Biochemist: Which surface does this 77-residue minibinder cover? Its target is an SRPBCC domain-containing protein from an unclassified Mesorhizobium.

Target sequence: MAVSSNLRSQASNSVLLRTRRSFDHAREAVYAAWVTPEIVRRWLFVSPGNKIISVQIEAHLGGLFSVDELNNEEMIKHWGHFTRVDPPRRLAFTLNVPKNFHGEARIAVDIAKTAEGCRLTLTQSVAGPENAERIWQGMFDGLTNVLQGRQAFERL

Starting binder sequence: MLTEKDFKELQKFMEKRFDVDAKKDVLFVIKDGRVNVYLFGDLLASLPYTEDLTVEEVEKAIIENEGSDSSYVEVEQ

The predicted pose of the binder on its target:
Amino acid sequence: MAVSSNLRSQASNSVLLRTRRSFDHAREAVYAAWVTPEIVRRWLFVSPGNKIISVQIEAHLGGLFSVDELNNEEMIKHWGHFTRVDPPRRLAFTLNVPKNFHGEARIAVDIAKTAEGCRLTLTQSVAGPENAERIWQGMFDGLTNVLQGRQAFERL
Amino acid sequence: MLTEKDFKELQKFMEKRFDVDAKKDVLFVIKDGRVNVYLFGDLLASLPYTEDLTVEEVEKAIIENEGSDSSYVEVEQ
């Protein structure tokens, strides 16, 4: 049996989502897009046809964040706090979106360098909507467009 | 078969290639006739674990898969 530098132990019965996405941009740029309000409002937690009307981010351990999305007359609030802030490699936070799912999700973002740019791995646990993997991939399409200088919902 | 020295070499490869901490971020698992390489808990590469498997073959598989995208849901047990 191979020797590993990691112990894989998790005492949890929750559903675990893992989403992996490669970007042709430096991981520093990808990391900044998670914690820079002017960039966040263009791609994170926004659905096509909706708009972000408020973004507040205190990107440090224990810092709060909130992102408010407007869907016609309905406000969809996304909020939580950072549990890990280790630029440009790692970001972790809690996520509450009571309009979309019950409970408090835990999100971990890990970014590794690659030859062509970087590789982002997102892990969501404890809570989340049934289609979370599709939602995240859609948002990552938006992030790719924003990093290329485009609108988040432009076609690739 | 891969030795402990081989896995240490693979850990160094992962650290250089991906700029990660192999002790925390990388896991090698031999199961069901395969060697699986995980990065941040996500499957990066999987190869038949044969008598003649080399470090170079594992490194090549890792490189070939580093740019792939995926999403999946699993239940923790």
């Amino acid at each position: 049996m191979a020797v590993s530098s990691n112990l894989r132990s998790q005492a949890s019965n929750s559903v675990l989502l893992r989403t992996r996405r490669s970007f042709d941009h430096a991981r520093e740029a990808v990391y900044a897009a998670w914690v820079t309000p002017e960039i966040v409002r263009r791609w994170l937690f926004v659905s096509p046809g909706n708009k972000i009307i408020s973004v507040q981010i205190e990107a440090h351990l224990g810092g709060l964040f909130s992102v408010d999305e407007l869907n016609n007359e309905e406000m969809i609030k996304h909020w939580g706090h950072f549990t890990r802030v280790d630029p440009p490699r790692r970001l972790a936070f809690t996520l509450n979106v009571p309009k979309n799912f019950h409970g408090e999700a835990r999100i971990a973002v890990d970014i590794a360098k690659t030859a062509e740019g970087c590789r982002l791995t997102l892990t969501q646990s404890v809570a989340g909507p049934e289609n979370a993997e599709r939602i995240w991939q859609g948002m990552f399409d938006g992030l790719t467009n924003v990093l290329q200088g485009r609108q988040a919902f432009e076609r690739l | 078969m891969l030795t402990e020295k081989d896995f240490k070499e693979l850990q160094k490869f992962m650290e250089k290639r991906f700029d990660v901490d192999a002790k925390k971020d990388v896991l090698f698992v031999i199961k069901d006739g395969r060697v699986n390489v995980y990065l941040f808990g996500d499957l990066l590469a999987s190869l038949p674990y044969t008598e003649d498997l080399t470090v170079e073959e594992v490194e090549k598989a890792i490189i070939e898969n580093e740019g792939s995208d995926s999403s999946y849901v699993e239940v923790e047990q």

Structural biologist: It lies across several strands, including the target's R18, R20 and A112, and reaches neighbouring loops and the N-terminal tail. All structures here are computer models, and every effect on binding is predicted from them rather than measured.

Biochemist: The first mutant carries R17H and F40Q in the binder. True or false: binding changes very little from the starting design.

Structural biologist: False; predicted binding deteriorates. Binder position 17, in the first helix, only grazes the target either way. The loop residue F40 rests against the target's D110, A112 and T121, while glutamine keeps only D110, and the binder shifts. Losing that broad nonpolar ring is a plausible cause, though neither mutation is isolated.

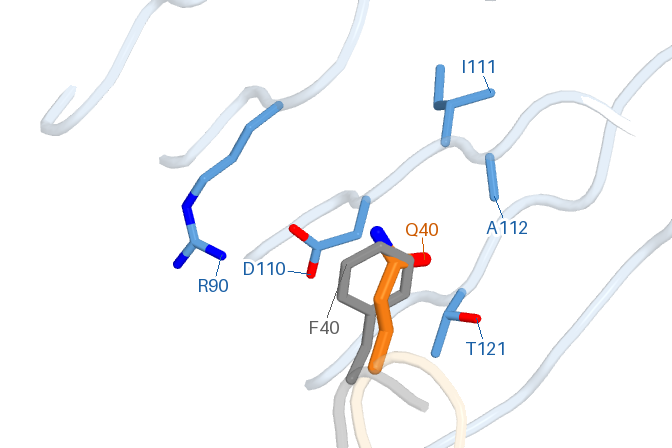
F40Q near the target's D110, A112 and T121, with the old side chain gray, the new one orange and target residues blue. Dashes in these pictures mark polar contacts in a single prediction; the text goes by what most predictions agree on, which may be fewer bonds.

Biochemist: Back on the starting design, what is expected of E66L, D69T and V73W?

Structural biologist: Binding is likely much impaired, with no reliable bound model. In the binder's second helix, E66 hydrogen-bonds to the backbone of target A115, and the nearby D69 forms a salt bridge with target R21. The mutations remove those carboxylates and put a bulky ring at the lightly engaged V73. Any of them could be responsible.

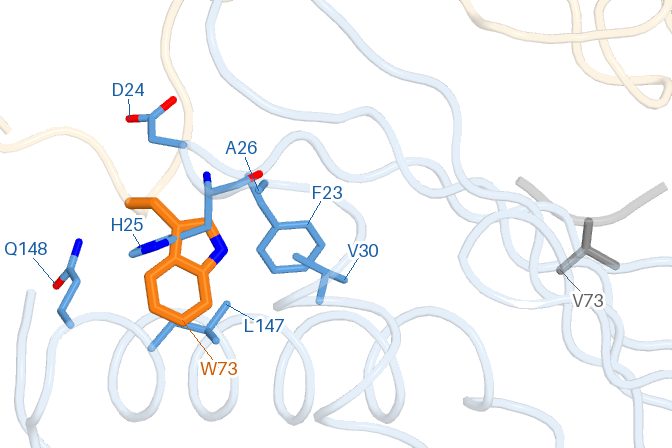
V73W laid onto the earlier pose, near the target's F23, H25 and L147.

Biochemist: Are L27T, F40I and Y72D neutral together?

Structural biologist: No, they are predicted to be highly detrimental, and the binder finds no convincing placement. L27, in its first strand, normally leans on the target's S4 and N6, and the loop residue Y72 on target R18. With F40 also replaced, the mutant may give up too much packing surface.

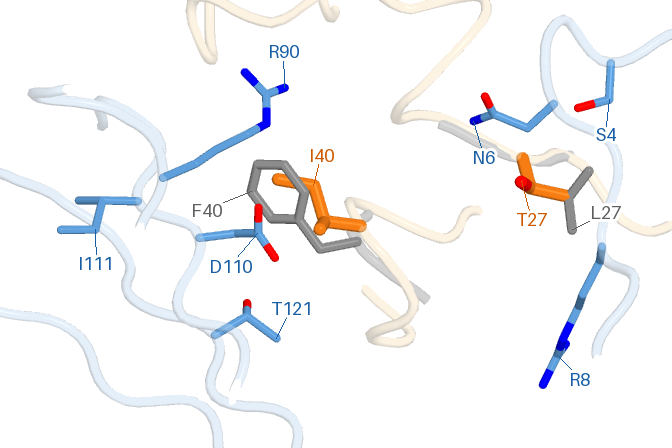
F40I and L27T laid onto the earlier pose, near the target's S4, N6, D110 and T121.

Biochemist: True or false: F18H, K23R and K24E make little difference.

Structural biologist: False; predicted binding improves, and this becomes the running best. At binder position 18, in the first helix, histidine loses phenylalanine's packing against target A112 and T114 but keeps the backbone hydrogen bond to K113. Loop position 23 stays unengaged. K24 had no stable partner, whereas E24 forms salt bridges with the target's R84 and R90. Reversing a charge beside arginines is an attractive explanation, but the credit is shared.

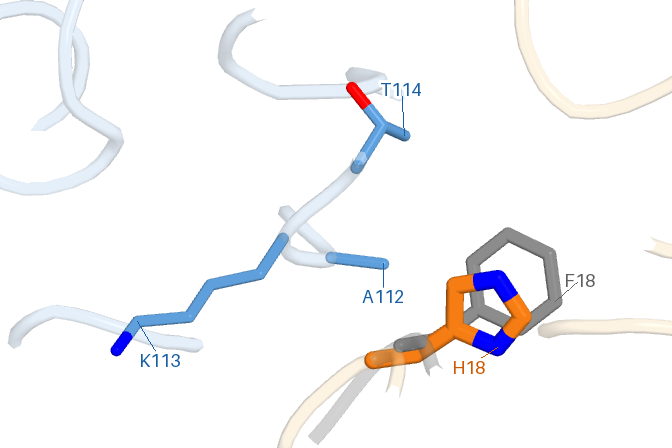
F18H beside the target's A112, K113 and T114.

Biochemist: What is the expected outcome of adding Q11E?

Structural biologist: Binding is likely improved, so we carry it forward. Neither residue at this first-helix position makes a lasting contact, so contacts don't explain the gain. Extra negative charge might suit the arginine-rich target surface from a distance.

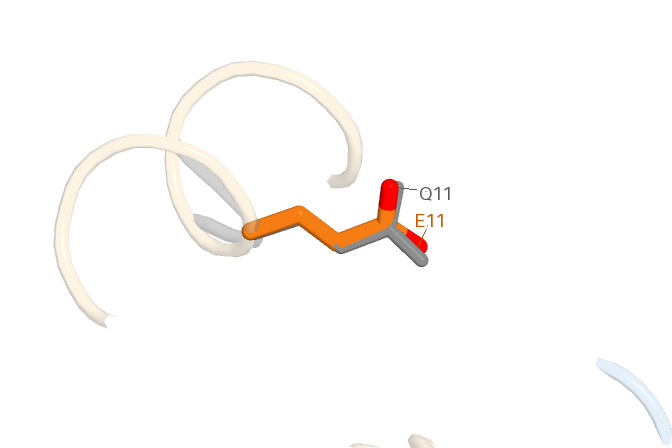
Q11E, with no target residue close enough to be drawn.

Biochemist: Is the combination of E24I, Y49Q and E76M neutral?

Structural biologist: No, the predicted loss is large, and the binder's position becomes uncertain. Isoleucine cannot reproduce E24's salt bridges to the target's R84 and R90. The binder's Y49 has no regular partner and E76 only brushes the target, although replacing them could affect the fold or overall charge.

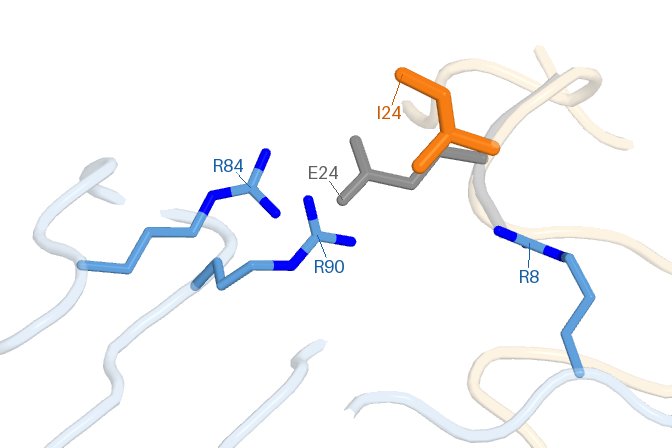
E24I laid onto the earlier pose, near the target's R8, R84 and R90.

Biochemist: True or false: D19W, V29Q and Y72N leave binding much as it is.

Structural biologist: False; predicted binding deteriorates sharply, without a trustworthy pose. The binder's D19, just past the first helix, pairs with target R27 and lies against K113. Tryptophan is uncharged and far larger, so probably suits that spot poorly. V29 and Y72 make little or no target contact here, but their mutations may also contribute.

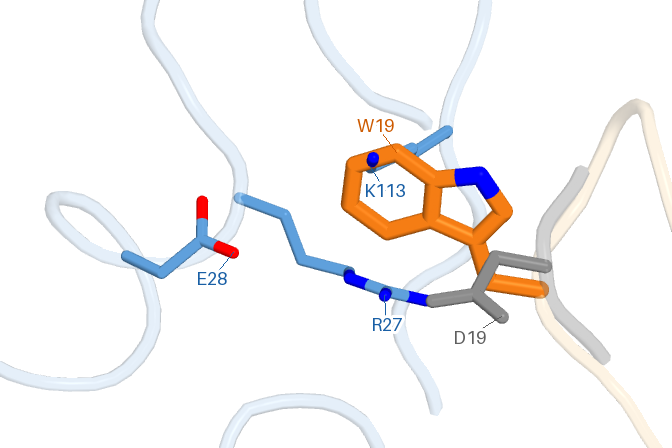
D19W laid onto the earlier pose, beside the target's R27, E28 and K113.

Biochemist: How should F40N, S68D and D69G compare with the running best?

Structural biologist: They likely impair binding severely, and no dependable complex emerges. Small, polar asparagine is unlikely to cover target D110, I111, A112 and T121 as F40 does. The binder's S68 and D69 sit in a loop hydrogen-bonded to the target's R20, R119 and S22, which glycine could loosen. These effects can't be separated.

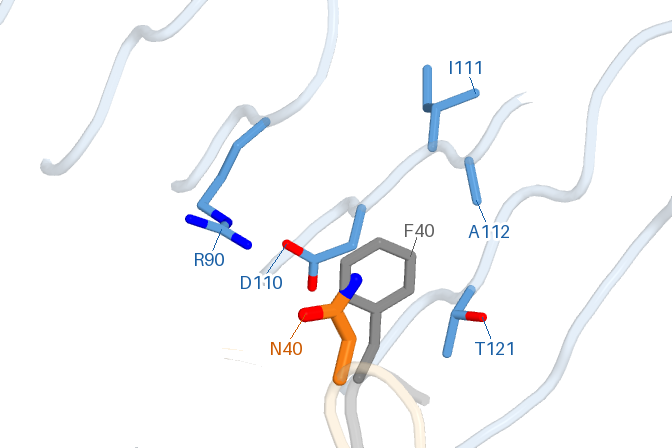
F40N laid onto the earlier pose, near the target's D110, I111, A112 and T121.

Biochemist: Is I30V neutral on its own?

Structural biologist: Yes, it is predicted to be neutral, and it isn't kept. In the binder's first strand, I30 skims the target's M1, A2 and V3, while valine settles against M1. Both are beta-branched and hydrophobic, so the missing carbon seems to matter little.

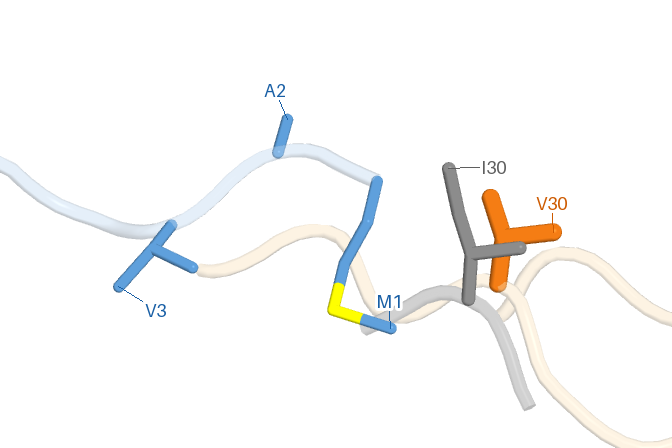
I30V beside the target's M1, A2 and V3.

Biochemist: True or false: Y72S hardly affects binding.

Structural biologist: False; predicted binding deteriorates. The binder's Y72 only brushes target R18, T19 and E133, and serine has no persistent contact. Backbone hydrogen bonds even appear elsewhere, to target M1 and V3, so the contacts explain little. The ring may help shape the binder's C-terminal stretch.

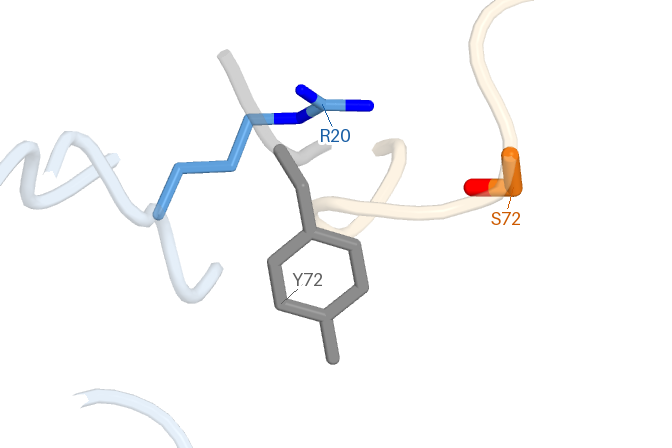
Y72S near the target's R20, with the old binder laid onto the new pose.

Biochemist: What do the predictions say about D25W?

Structural biologist: Binding is likely much impaired. The binder's loop residue D25 forms a salt bridge with target R90. Tryptophan lies against S9 and R90 instead, and the binder's F40 loses its packing on target I111 and A112. This single mutation suggests that bulk is a poor substitute for charge here, and may unsettle a neighbouring patch.

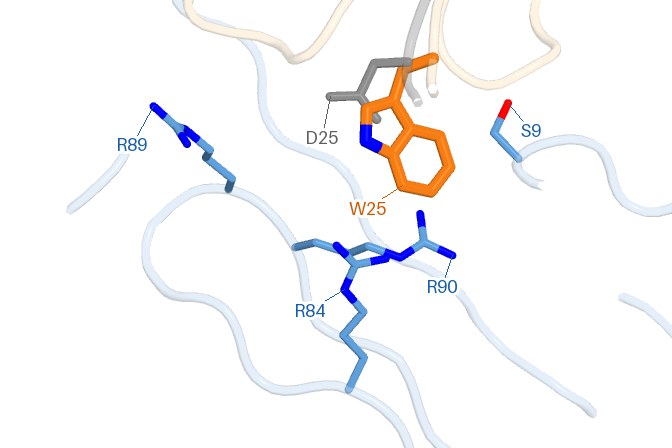
D25W near the target's S9, R84, R89 and R90.

Biochemist: Are D42W and V73Y a neutral pair?

Structural biologist: No, they are expected to be very detrimental, with no credible bound arrangement. D42, in the binder's third strand, forms salt bridges with target R20 and R119 and lies against R18 and T121. Tryptophan removes the charge and could crowd the site. V73 barely reaches the target, but tyrosine there may add to the loss.

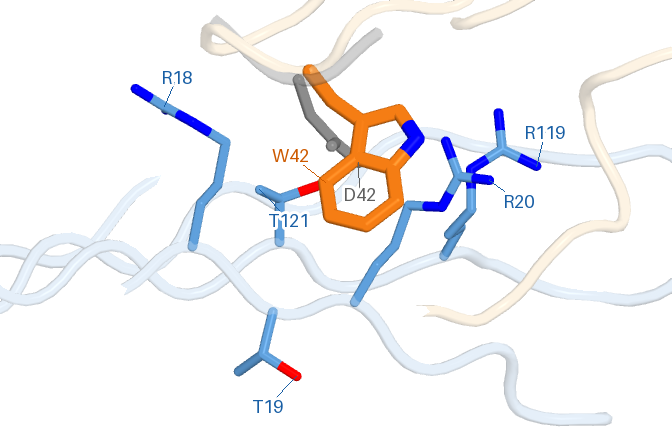
D42W among the target's R18, R20, R119 and T121.

Biochemist: True or false: D42S with V75I changes binding very little.

Structural biologist: False; predicted binding deteriorates, though less than with the previous pair. Serine hydrogen-bonds to target R20 but cannot form aspartate's salt bridges. Binder position 75 only skims target V15 with either residue. Since small and large replacements at 42 both accompany losses, the charge probably matters, although neither is tested alone.

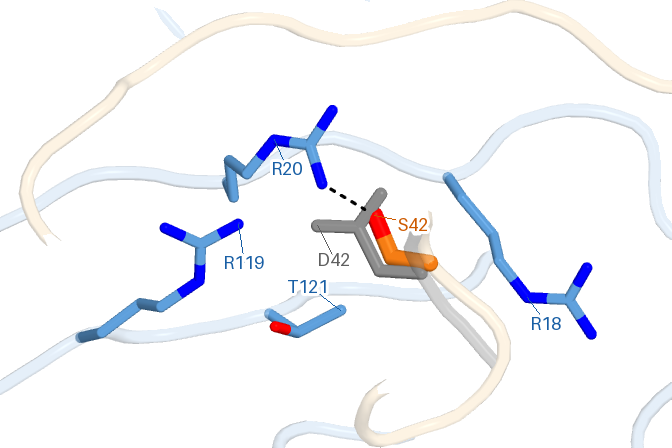
D42S near the target's R18, R20, R119 and T121.

Biochemist: What is expected when I30V is combined with S71V?

Structural biologist: Binding is likely improved, giving a new running best. The binder's V30 now makes a backbone hydrogen bond with target A2. Loop position 71 stays marginal, with serine grazing target R18, T19 and R20, and valine grazing R20 and E133. I30V alone looks neutral, which points to S71V or the pairing. Valine may favor an extended backbone, but its contacts offer no clear reason.

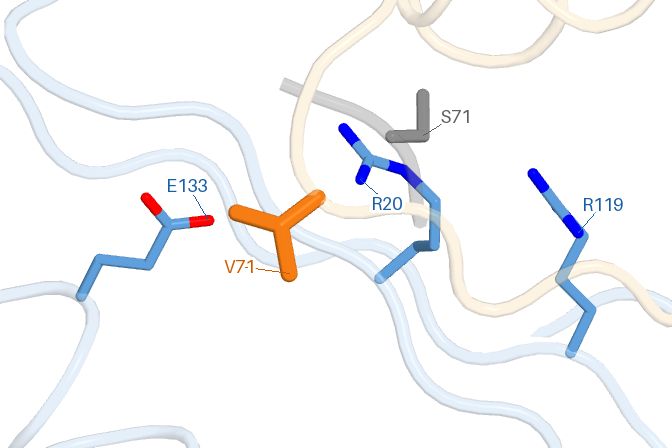
S71V near the target's R20, R119 and E133.

Biochemist: Is adding E24D, V30I and D69N neutral?

Structural biologist: Yes, neutral by prediction, so the running best stands. The binder's E24 now pairs with target R8, and aspartate preserves that salt bridge. I30 trades the backbone bond to target A2 for packing on M1. N69 still lies against target R21 and bonds to the backbone of S22, suggesting that position 69 can do without a charge.

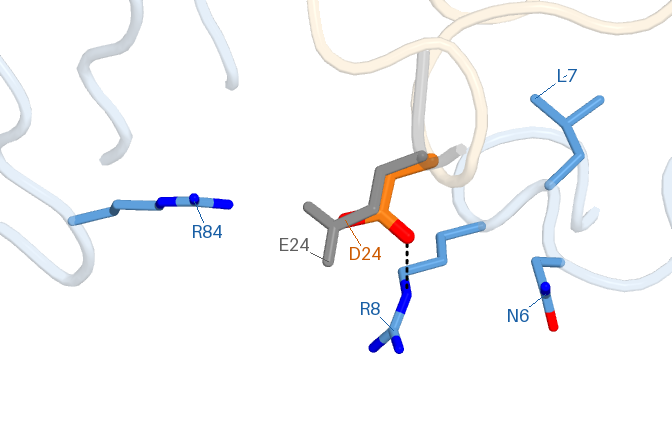
E24D near the target's N6, L7, R8 and R84.

Biochemist: True or false: R17K with V71F has little effect.

Structural biologist: False; predicted binding deteriorates greatly. The binder's K17 grazes target K113 and A115 just as arginine does, and F71 only brushes R20. Its H18 even gains contacts with target A112 and K113, so contacts don't account for the drop. Phenylalanine may be too bulky at 71, but R17K cannot be excluded.

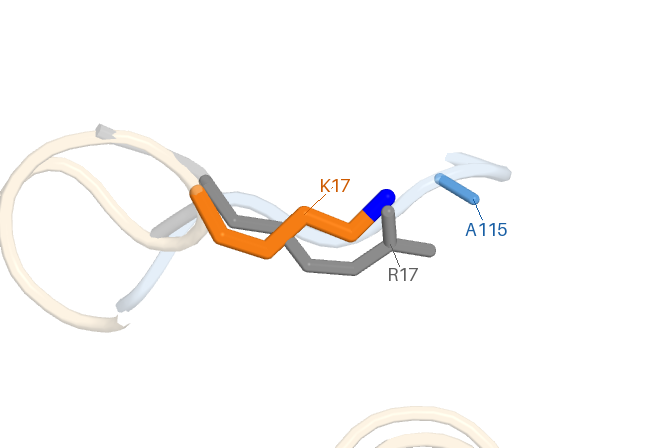
R17K near the target's A115.

Biochemist: Which design comes out best overall?

Structural biologist: The one carrying Q11E, F18H, K23R, K24E, I30V and S71V. It is predicted to bind far better than the start, with a confidently modelled interface.

Final binder sequence: MLTEKDFKELEKFMEKRHDVDAREDVLFVVKDGRVNVYLFGDLLASLPYTEDLTVEEVEKAIIENEGSDSVYVEVEQ

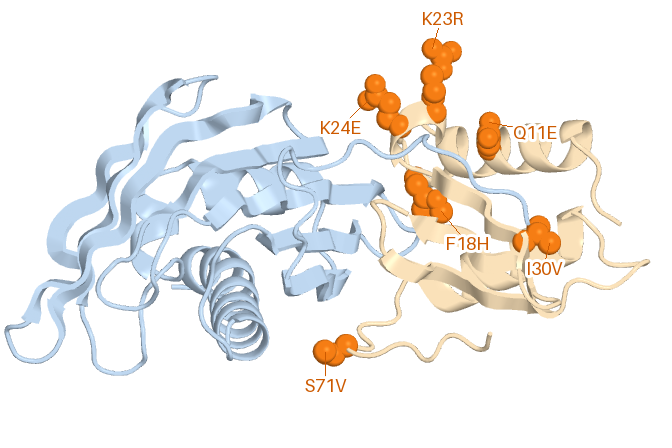
The final complex, with the target pale blue, the binder pale orange and side chains that differ from the start as orange spheres.

Biochemist: So what does this target want from a binder?

Structural biologist: The predictions favor acidic side chains facing its arginines: binder D42 at target R20 and R119, D19 at R27 and R89, and glutamate or aspartate at 24 near R8. They also favor keeping D25, although its salt bridge to target R90 isn't a steady feature of the final model, and glutamate at 11, away from the interface.

For packing, they favor the binder's F40 over target D110, I111, A112 and T121, supported by V20 on A112 and L27 on the N-terminal tail. Backbone hydrogen bonds from binder positions 18, 30, 40, 41 and 66 to 70 complete the interface. Valine or isoleucine suits position 30, aspartate or asparagine 69, valine 71 and tyrosine 72.

They disfavor trading those acids for bulky hydrophobic residues, replacing F40 with something smaller, or placing large rings at 71 and 73. Most of these warnings come from combined mutations, and only D25W and Y72S show a predicted loss on their own.